Side-chain substitutions in a minibinder against an Actinomycetota recombinase

The site on this target, a recombinase family protein from Actinomycetota, mixes greasy and polar chemistry. Leucine and methionine side chains lie among histidines, arginines and a glutamate, spread over helices and loops, so a binder has to cover nonpolar surface without stranding polar groups away from water. All structures and binding effects described here came from model predictions, and experiments might show something different.

Target sequence, possibly a single domain: MKPLMYGYVRVADEAQDDEINQTEGALRSFADTEGYCYATTFYEHQSGSHAAFEELTEELQRADAHYVVVLSLDHVSRHPLLRSHMLRRLEAHANALVLTVEP

Starting minibinder, 89 residues: SKGGMSKKEQLEDVVLNAKGMVSFAALEAASAKKEGKSKKEIRKEIRALAAEYQAKIKKEFKDLDLPKKDLKKSLKDFRAEVQAILDKN

Predicted starting complex, target first:
């Protein structure tokens, strides 16, 4: 039926709960509007950490799912080289694409 | 966007990127072990990357006109993170 979609949110150290909730709400709305079944959100809480990103990759593999949504690519990384590596890992290990709510 | 970042925030951002790059390289190391790379080779590559990013932190610091104590704190933080990564690998 509808393809699965997982959210990924990088939580900044100074982020307020309202900002985090609004971000997740935007991801769920995108999934609903675009015809995806929103599964769950992975939150990356620690600066410089990739623990949640690896859990996301493993869940995509387990569920045979291929879609990740972020608010913007800054949530993957603000740094272009690291961002590129992370996107390539999702493609290589889970055959997964990252879609963005914001242009 | 980098607009509006203070000089201290700019240094913190450089350190964050350095940590992220080394951490991600360690994540890739699990795949490399499956492909036959030794633990010694992986650790050597992580140390080489860490040295590269330590130099980038120092280079970016020169342009920020911050007290040397801020550099010392940043390098101590970065080196501790690299050591934690090496201990896991």
């Amino acid at each position: 039926m509808k393809p699965l979609m997982y959210g990924y949110v990088r939580v900044a150290d100074e982020a307020q709960d309202d900002e985090i909730n609004q971000t997740e709400g935007a991801l769920r709305s995108f999934a609903d509007t675009e015809g995806y079944c929103y599964a769950t959100t992975f939150y990356e809480h620690q600066s410089g950490s990739h623990a949640a990103f690896e859990e996301l990759t493993e869940e995509l593999q387990r569920a045979d799912a291929h879609y990740v949504v972020v608010l913007s690519l800054d949530h993957v990384s603000r740094h272009p080289l690291l961002r590129s590596h992370m996107l390539r890992r999702l493609e290589a290990h889970a055959n997964a694409l990252v879609l963005t709510v914001e242009p | 966007s980098k607009g509006g970042m203070s000089k201290k925030e700019q240094l913190e951002d450089v350190v964050l990127n350095a940590k992220g790059m080394v951490s991600f390289a360690a994540l890739e190391a699990a795949s490399a072990k499956k492909e036959g790379k030794s633990k010694k080779e992986i650790r050597k590559e992580i140390r080489a990357l860490a040295a590269e990013y330590q130099a980038k932190i120092k280079k970016e610091f020169k342009d920020l006109d911050l007290p040397k104590k801020d550099l010392k704190k940043s390098l101590k933080d970065f080196r501790a993170e690299v050591q934690a990564i090496l201990d896991k690998n």

The starting binder engaged the site through its first helix. Its Met21 and Phe24 lay against the surface around target Leu82 and His85, while its Asp13 and Glu28 formed salt bridges with target Arg78 and Arg89, respectively. Each round made substitutions in the baseline, the best binder up to that point, and was judged against it.

Round 1 tested L27W, and predicted binding was reduced. Leu27, on the binder's first helix, had rested against target Glu54 and Arg89. The variant could not be placed reliably, perhaps because an indole was too bulky for that space.

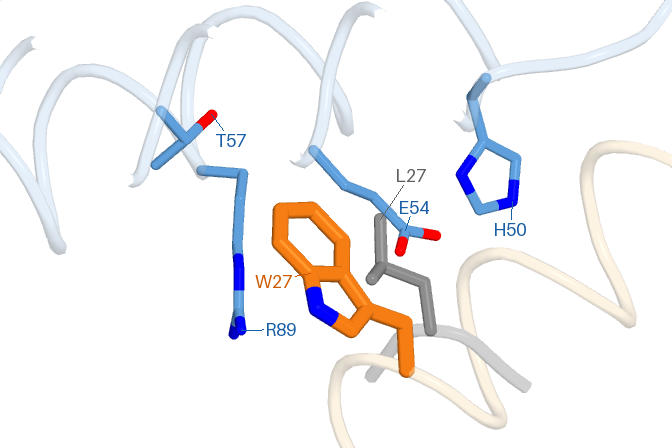
L27W near target His50, Glu54, Thr57 and Arg89, with the old side chain in gray, the new one in orange and target residues in blue. Dashes in these pictures mark polar contacts in a single prediction; some don't hold up in repeat predictions, and the text doesn't count them.

In round 2, G20W/F24Y gave a large predicted loss and no dependable binding arrangement. Binder Gly20 had grazed target Gly48, His50 and Leu82, while binder Phe24 nestled among target His50, Phe53, Leu82, His85, Met86 and Arg89. Either crowding at the glycine or burial of the tyrosine hydroxyl could have been responsible.

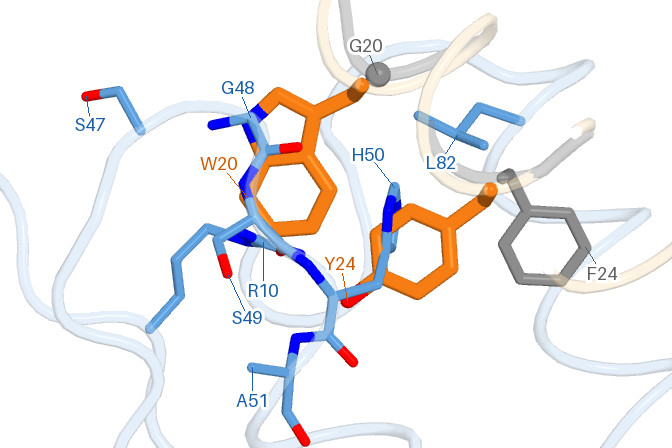
G20W/F24Y laid onto the earlier pose, near target Gly48, His50 and Leu82.

Round 3 introduced K2L/G3A in the binder's N-terminal loop, and predicted binding improved. Neither original residue had held a lasting contact. The new Leu2 brushed target Arg78, while Ala3 stayed free. Removing a positive charge near an arginine may have helped, but the two substitutions were not separated. Both entered the baseline.

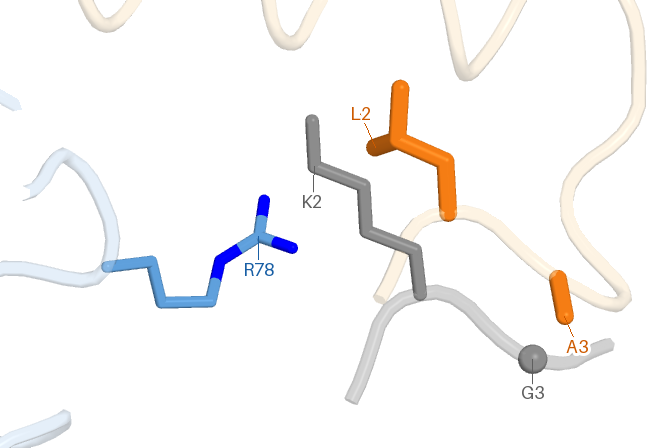
K2L/G3A with target Arg78.

D13T, in round 4, was expected to hurt binding greatly. Asp13 on the binder's first helix had made a salt bridge with target Arg78, which neutral threonine cannot do. The variant's placement became uncertain, suggesting that this charge pair anchored the helix to the target loop.

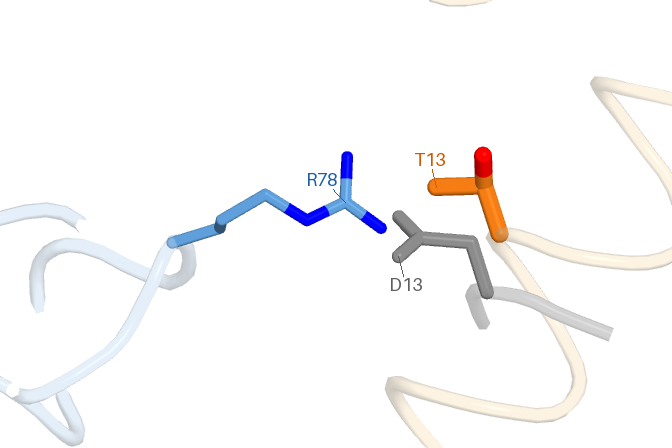
D13T laid onto the earlier pose, beside target Arg78.

With S31N/Y53W in round 5, predicted binding was sharply reduced. Binder Ser31 had hydrogen-bonded to target Arg89, and Tyr53, on the binder's second helix, had lightly touched target Leu81. Both replacements were larger and may have fitted poorly, but the complex was too uncertain to show which mattered.

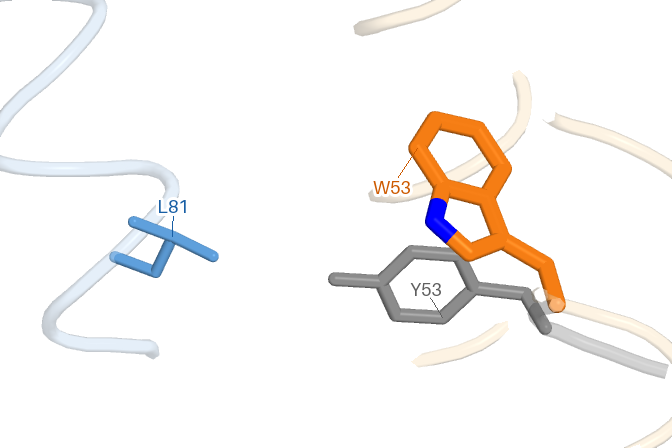
Y53W laid onto the earlier pose, beside target Leu81.

Round 6 tried L16D/G20A and produced a large predicted loss. Binder Leu16 had leaned on target Ser47, a helical turn from where binder Gly20 approached target Gly48, His50 and Leu82. No reliable complex emerged. Aspartate may have been costly to shield from water, or even a methyl group may have been too much at position 20.

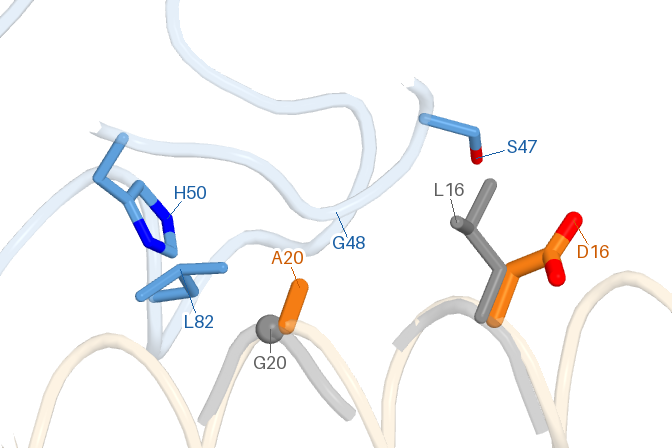
L16D/G20A with target Ser47, Gly48, His50 and Leu82.

Round 7 combined M21L/F24Q/E28T/Y53L, which greatly reduced predicted binding and left the binder's position unresolved. Binder Met21 had covered target Leu81, Leu82 and His85, and binder Tyr53 had skimmed target Leu81. The set also removed the binder's central Phe24 ring and its Glu28 salt bridge to target Arg89. Losing nonpolar cover and a charge pair together was a plausible cause, though no single substitution could be blamed.

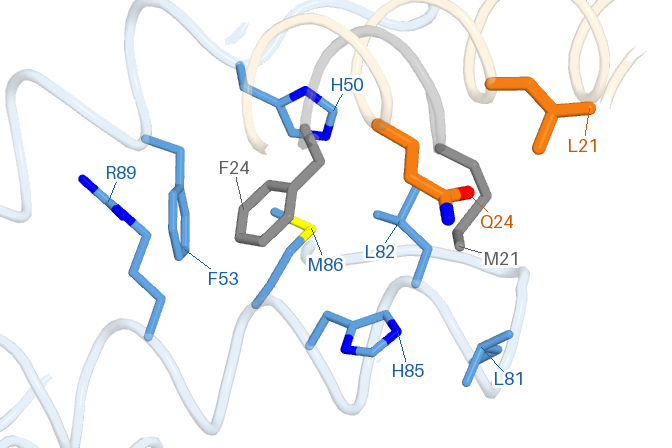
M21L/F24Q laid onto the earlier pose, among target Leu81, Leu82, His85, Met86 and Arg89.

In round 8, E60Q brought a large predicted gain. Glu60, on the binder's second helix, had lacked a stable partner, whereas Gln60 hydrogen-bonded to target His79. Glutamine has about the same reach but is neutral and can donate a hydrogen bond, which may have suited the histidine better. Elsewhere, binder Glu52 and Tyr53 settled against target Leu81, and binder Ser23 gained a hydrogen bond to the backbone of target His50. Binder Met21 drew back from target Leu81, Leu82 and His85. This variant became the baseline.

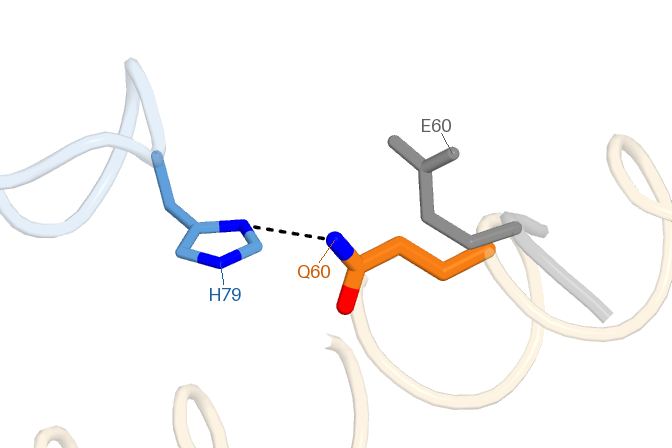
E60Q and target His79, with the old binder laid onto the new pose.

Round 9 made S6T/M21Q/L27R/K56D, and predicted binding was improved. Binder Arg27 kept the leucine's contact with target Glu54 and added a salt bridge to it, although it sat near the like charge of target Arg89. Binder Gln21 lay more firmly against target Leu82 than the methionine had. Binder Asp56 touched target Leu81 as the lysine had, and loop position 6 still had no lasting contact.

Binder Leu16 also reached target Gly48, while binder Ser23 lost its hydrogen bonds to target Gly48 and His50. The new salt bridge was an appealing explanation, but the gain belonged to the whole set, and all four substitutions were carried forward.

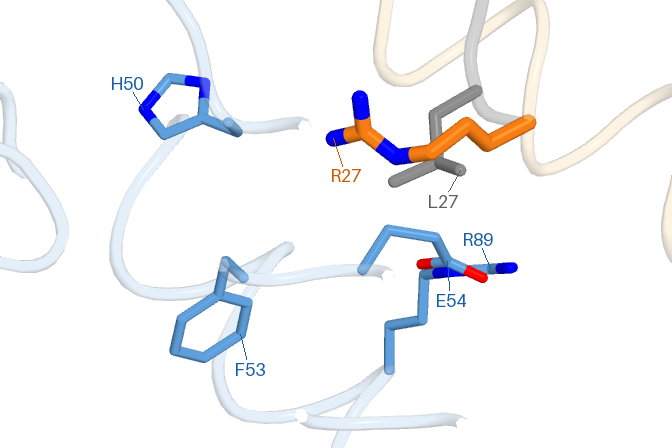
L27R with target His50, Phe53, Glu54 and Arg89.

E52L followed in round 10, with a large predicted loss. Glu52, on the binder's second helix, had only skirted target Leu81 and His85 in this baseline, and the new leucine made fuller contact with Leu81. Pairing two leucines would ordinarily look favorable, so the contacts did not explain the result.

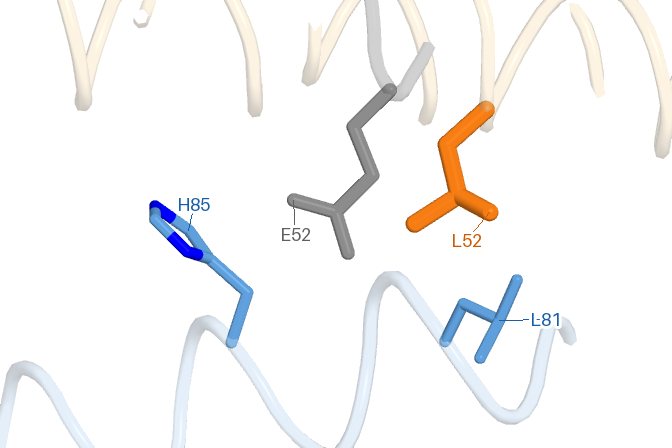
E52L with target Leu81 and His85.

Round 11 tested L16N, which was expected to hurt severely. Binder Leu16 had covered target Ser47 and Gly48, and with asparagine the binder found no convincing position. Together with round 6, this suggested that the target loop was better matched by nonpolar surface than by a short polar side chain.

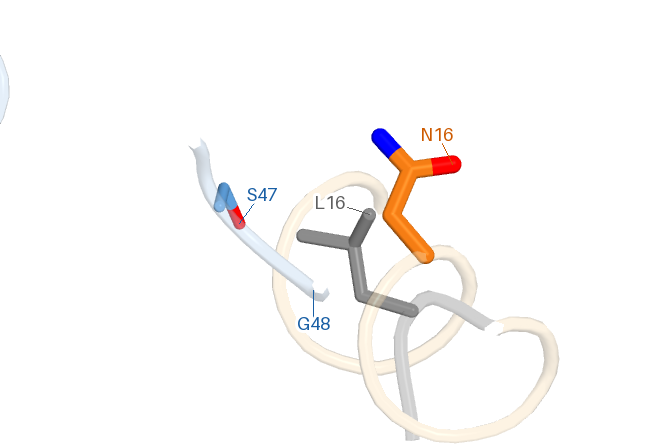
L16N beside target Ser47 and Gly48.

In round 12, R27L/Y53F/D56E/E81A strongly reduced predicted binding, leaving no trustworthy complex. The set removed the groups behind the salt bridge from binder Arg27 to target Glu54 and the hydrogen bond from binder Tyr53 to target His85. It also lengthened binder Asp56 beside target Leu81. Glu81, on the binder's third helix, had made no steady contact. The lost polar interactions may have mattered, but their shares were unknown.

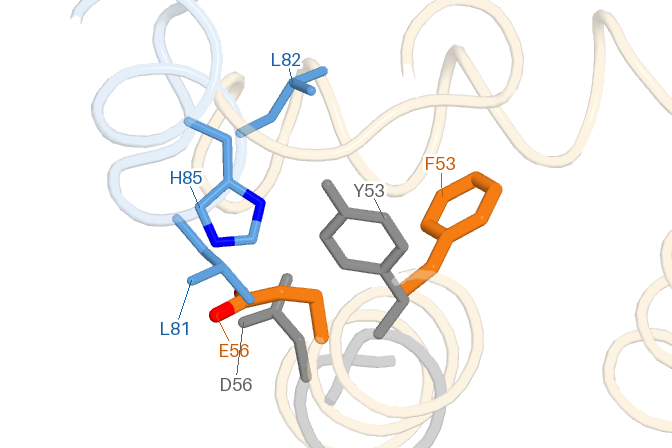
Y53F/D56E laid onto the earlier pose, near target Leu81, Leu82 and His85.

Q21V, in round 13, led to a large predicted loss. Valine still lay against target Leu82, as binder Gln21 had. However, target His85 lost its hydrogen bond with binder Tyr53, gaining one with binder Glu52 and a contact with binder Leu49. A short, branched side chain may have altered how the two binder helices sat on the target.

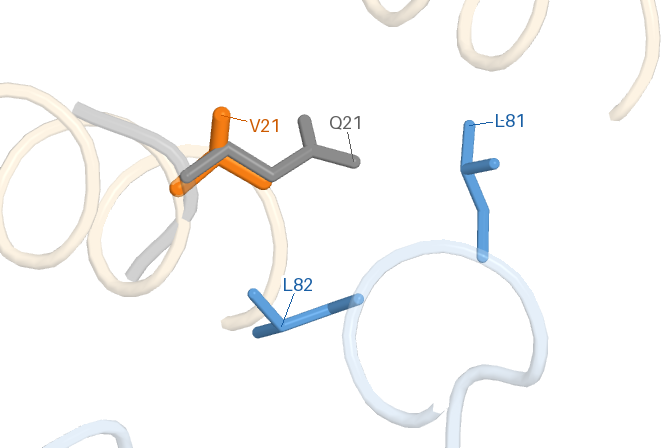
Q21V with target Leu81 and Leu82.

Round 14 paired G20N/D56E, and predicted binding was greatly reduced, with no well-defined complex. The substitutions added bulk where binder Gly20 approached target Gly48, His50 and Leu82, and where binder Asp56 met target Leu81. Crowding would fit every replacement of Gly20, but none was made alone, and neither was D56E.

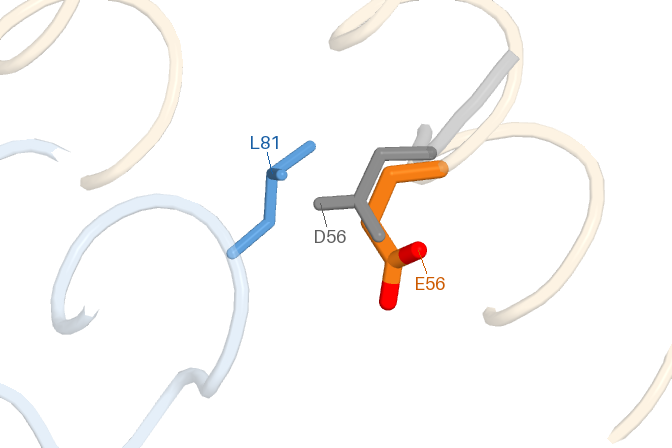
D56E laid onto the earlier pose, beside target Leu81.

For E52V/Q60Y in round 15, the outcome was a large predicted loss and an uncertain placement. Tyrosine replaced the binder amide that had hydrogen-bonded to target His79, and valine replaced the glutamate at the fringe of target Leu81 and His85. Losing that hydrogen bond may have hurt, but round 10 had shown that a change at position 52 could suffice.

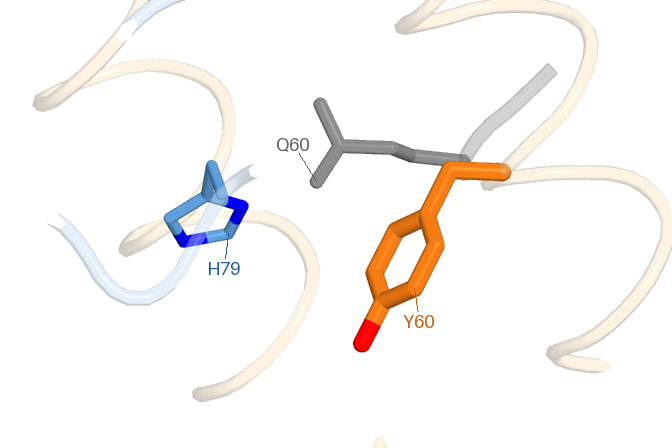
Q60Y laid onto the earlier pose, beside target His79.

Round 16 tried E52M, which was expected to hurt binding badly and gave no reliable arrangement. Flexible methionine thus shared the fate of leucine and valine. The light contacts of binder Glu52 with target Leu81 and His85 offered little explanation, though the pattern hinted that its charge or polarity mattered.

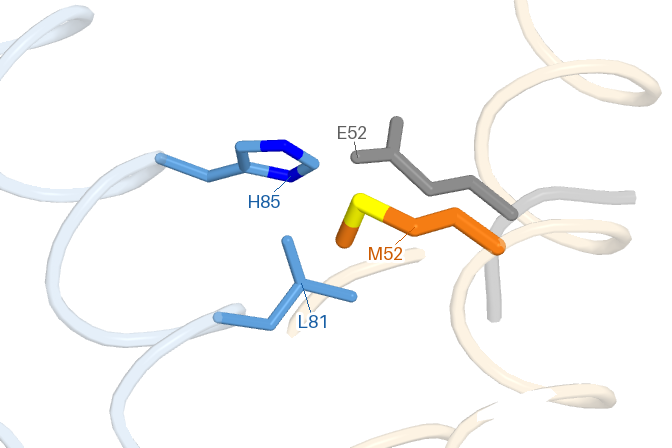
E52M laid onto the earlier pose, near target Leu81 and His85.

In round 17, N17K/E28W caused a steep predicted loss. On the binder's first helix, Asn17 had rested against target His79, and Glu28 had formed the salt bridge with target Arg89. The variant could not be positioned with any certainty. A long cation may have suited the histidine's surroundings poorly, and tryptophan could not preserve the charge pair.

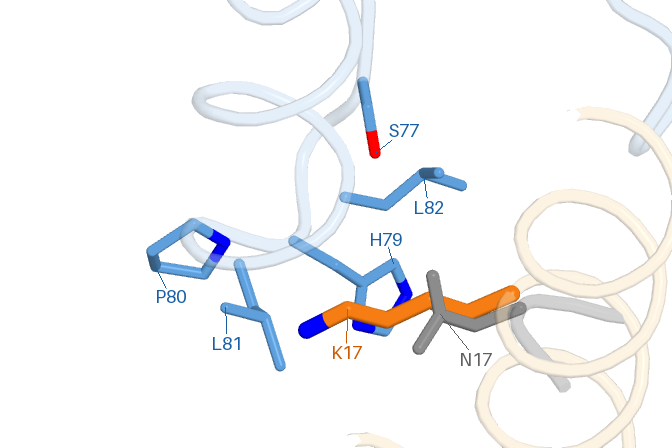
N17K laid onto the earlier pose, near target Ser77, His79, Pro80, Leu81 and Leu82.

The best design overall was the round 9 variant, carrying K2L/G3A/S6T/M21Q/L27R/K56D/E60Q. Its predicted binding was greatly improved over the start, and its interface was modelled with confidence.

Final sequence: SLAGMTKKEQLEDVVLNAKGQVSFAAREAASAKKEGKSKKEIRKEIRALAAEYQADIKKQFKDLDLPKKDLKKSLKDFRAEVQAILDKN

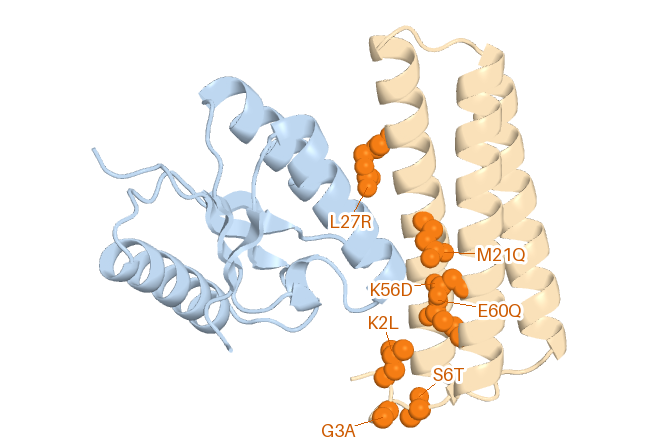
The final complex, with the target in pale blue, the binder in pale orange and side chains that differ from the start as orange spheres.

The predictions favored a first binder helix with a nonpolar middle flanked by complementary charges. Its Phe24 covered target Leu82, His85 and Met86, and its Leu16 covered target Ser47 and Gly48. Its Asp13, Arg27 and Glu28 paired with target Arg78, Glu54 and Arg89, respectively. Neutral polar binder residues filled out that face, with Asn17 at target His79, Gln21 at target Leu82 and Ser31 at target Arg89. On the second helix, the predictions favored a neutral amide at position 60 for target His79, tyrosine at 53 for target Leu81 and His85, and acidic side chains at 52 and 56.

Single substitutions gave the clearest guidance on what to avoid in the binder: loss of the acid at 13, a short polar residue at 16, valine at 21, tryptophan at 27, nonpolar residues at 52 and glutamate at 60. The other preferences, including glycine at 20 and phenylalanine at 24, rested on combined substitutions and were less certain.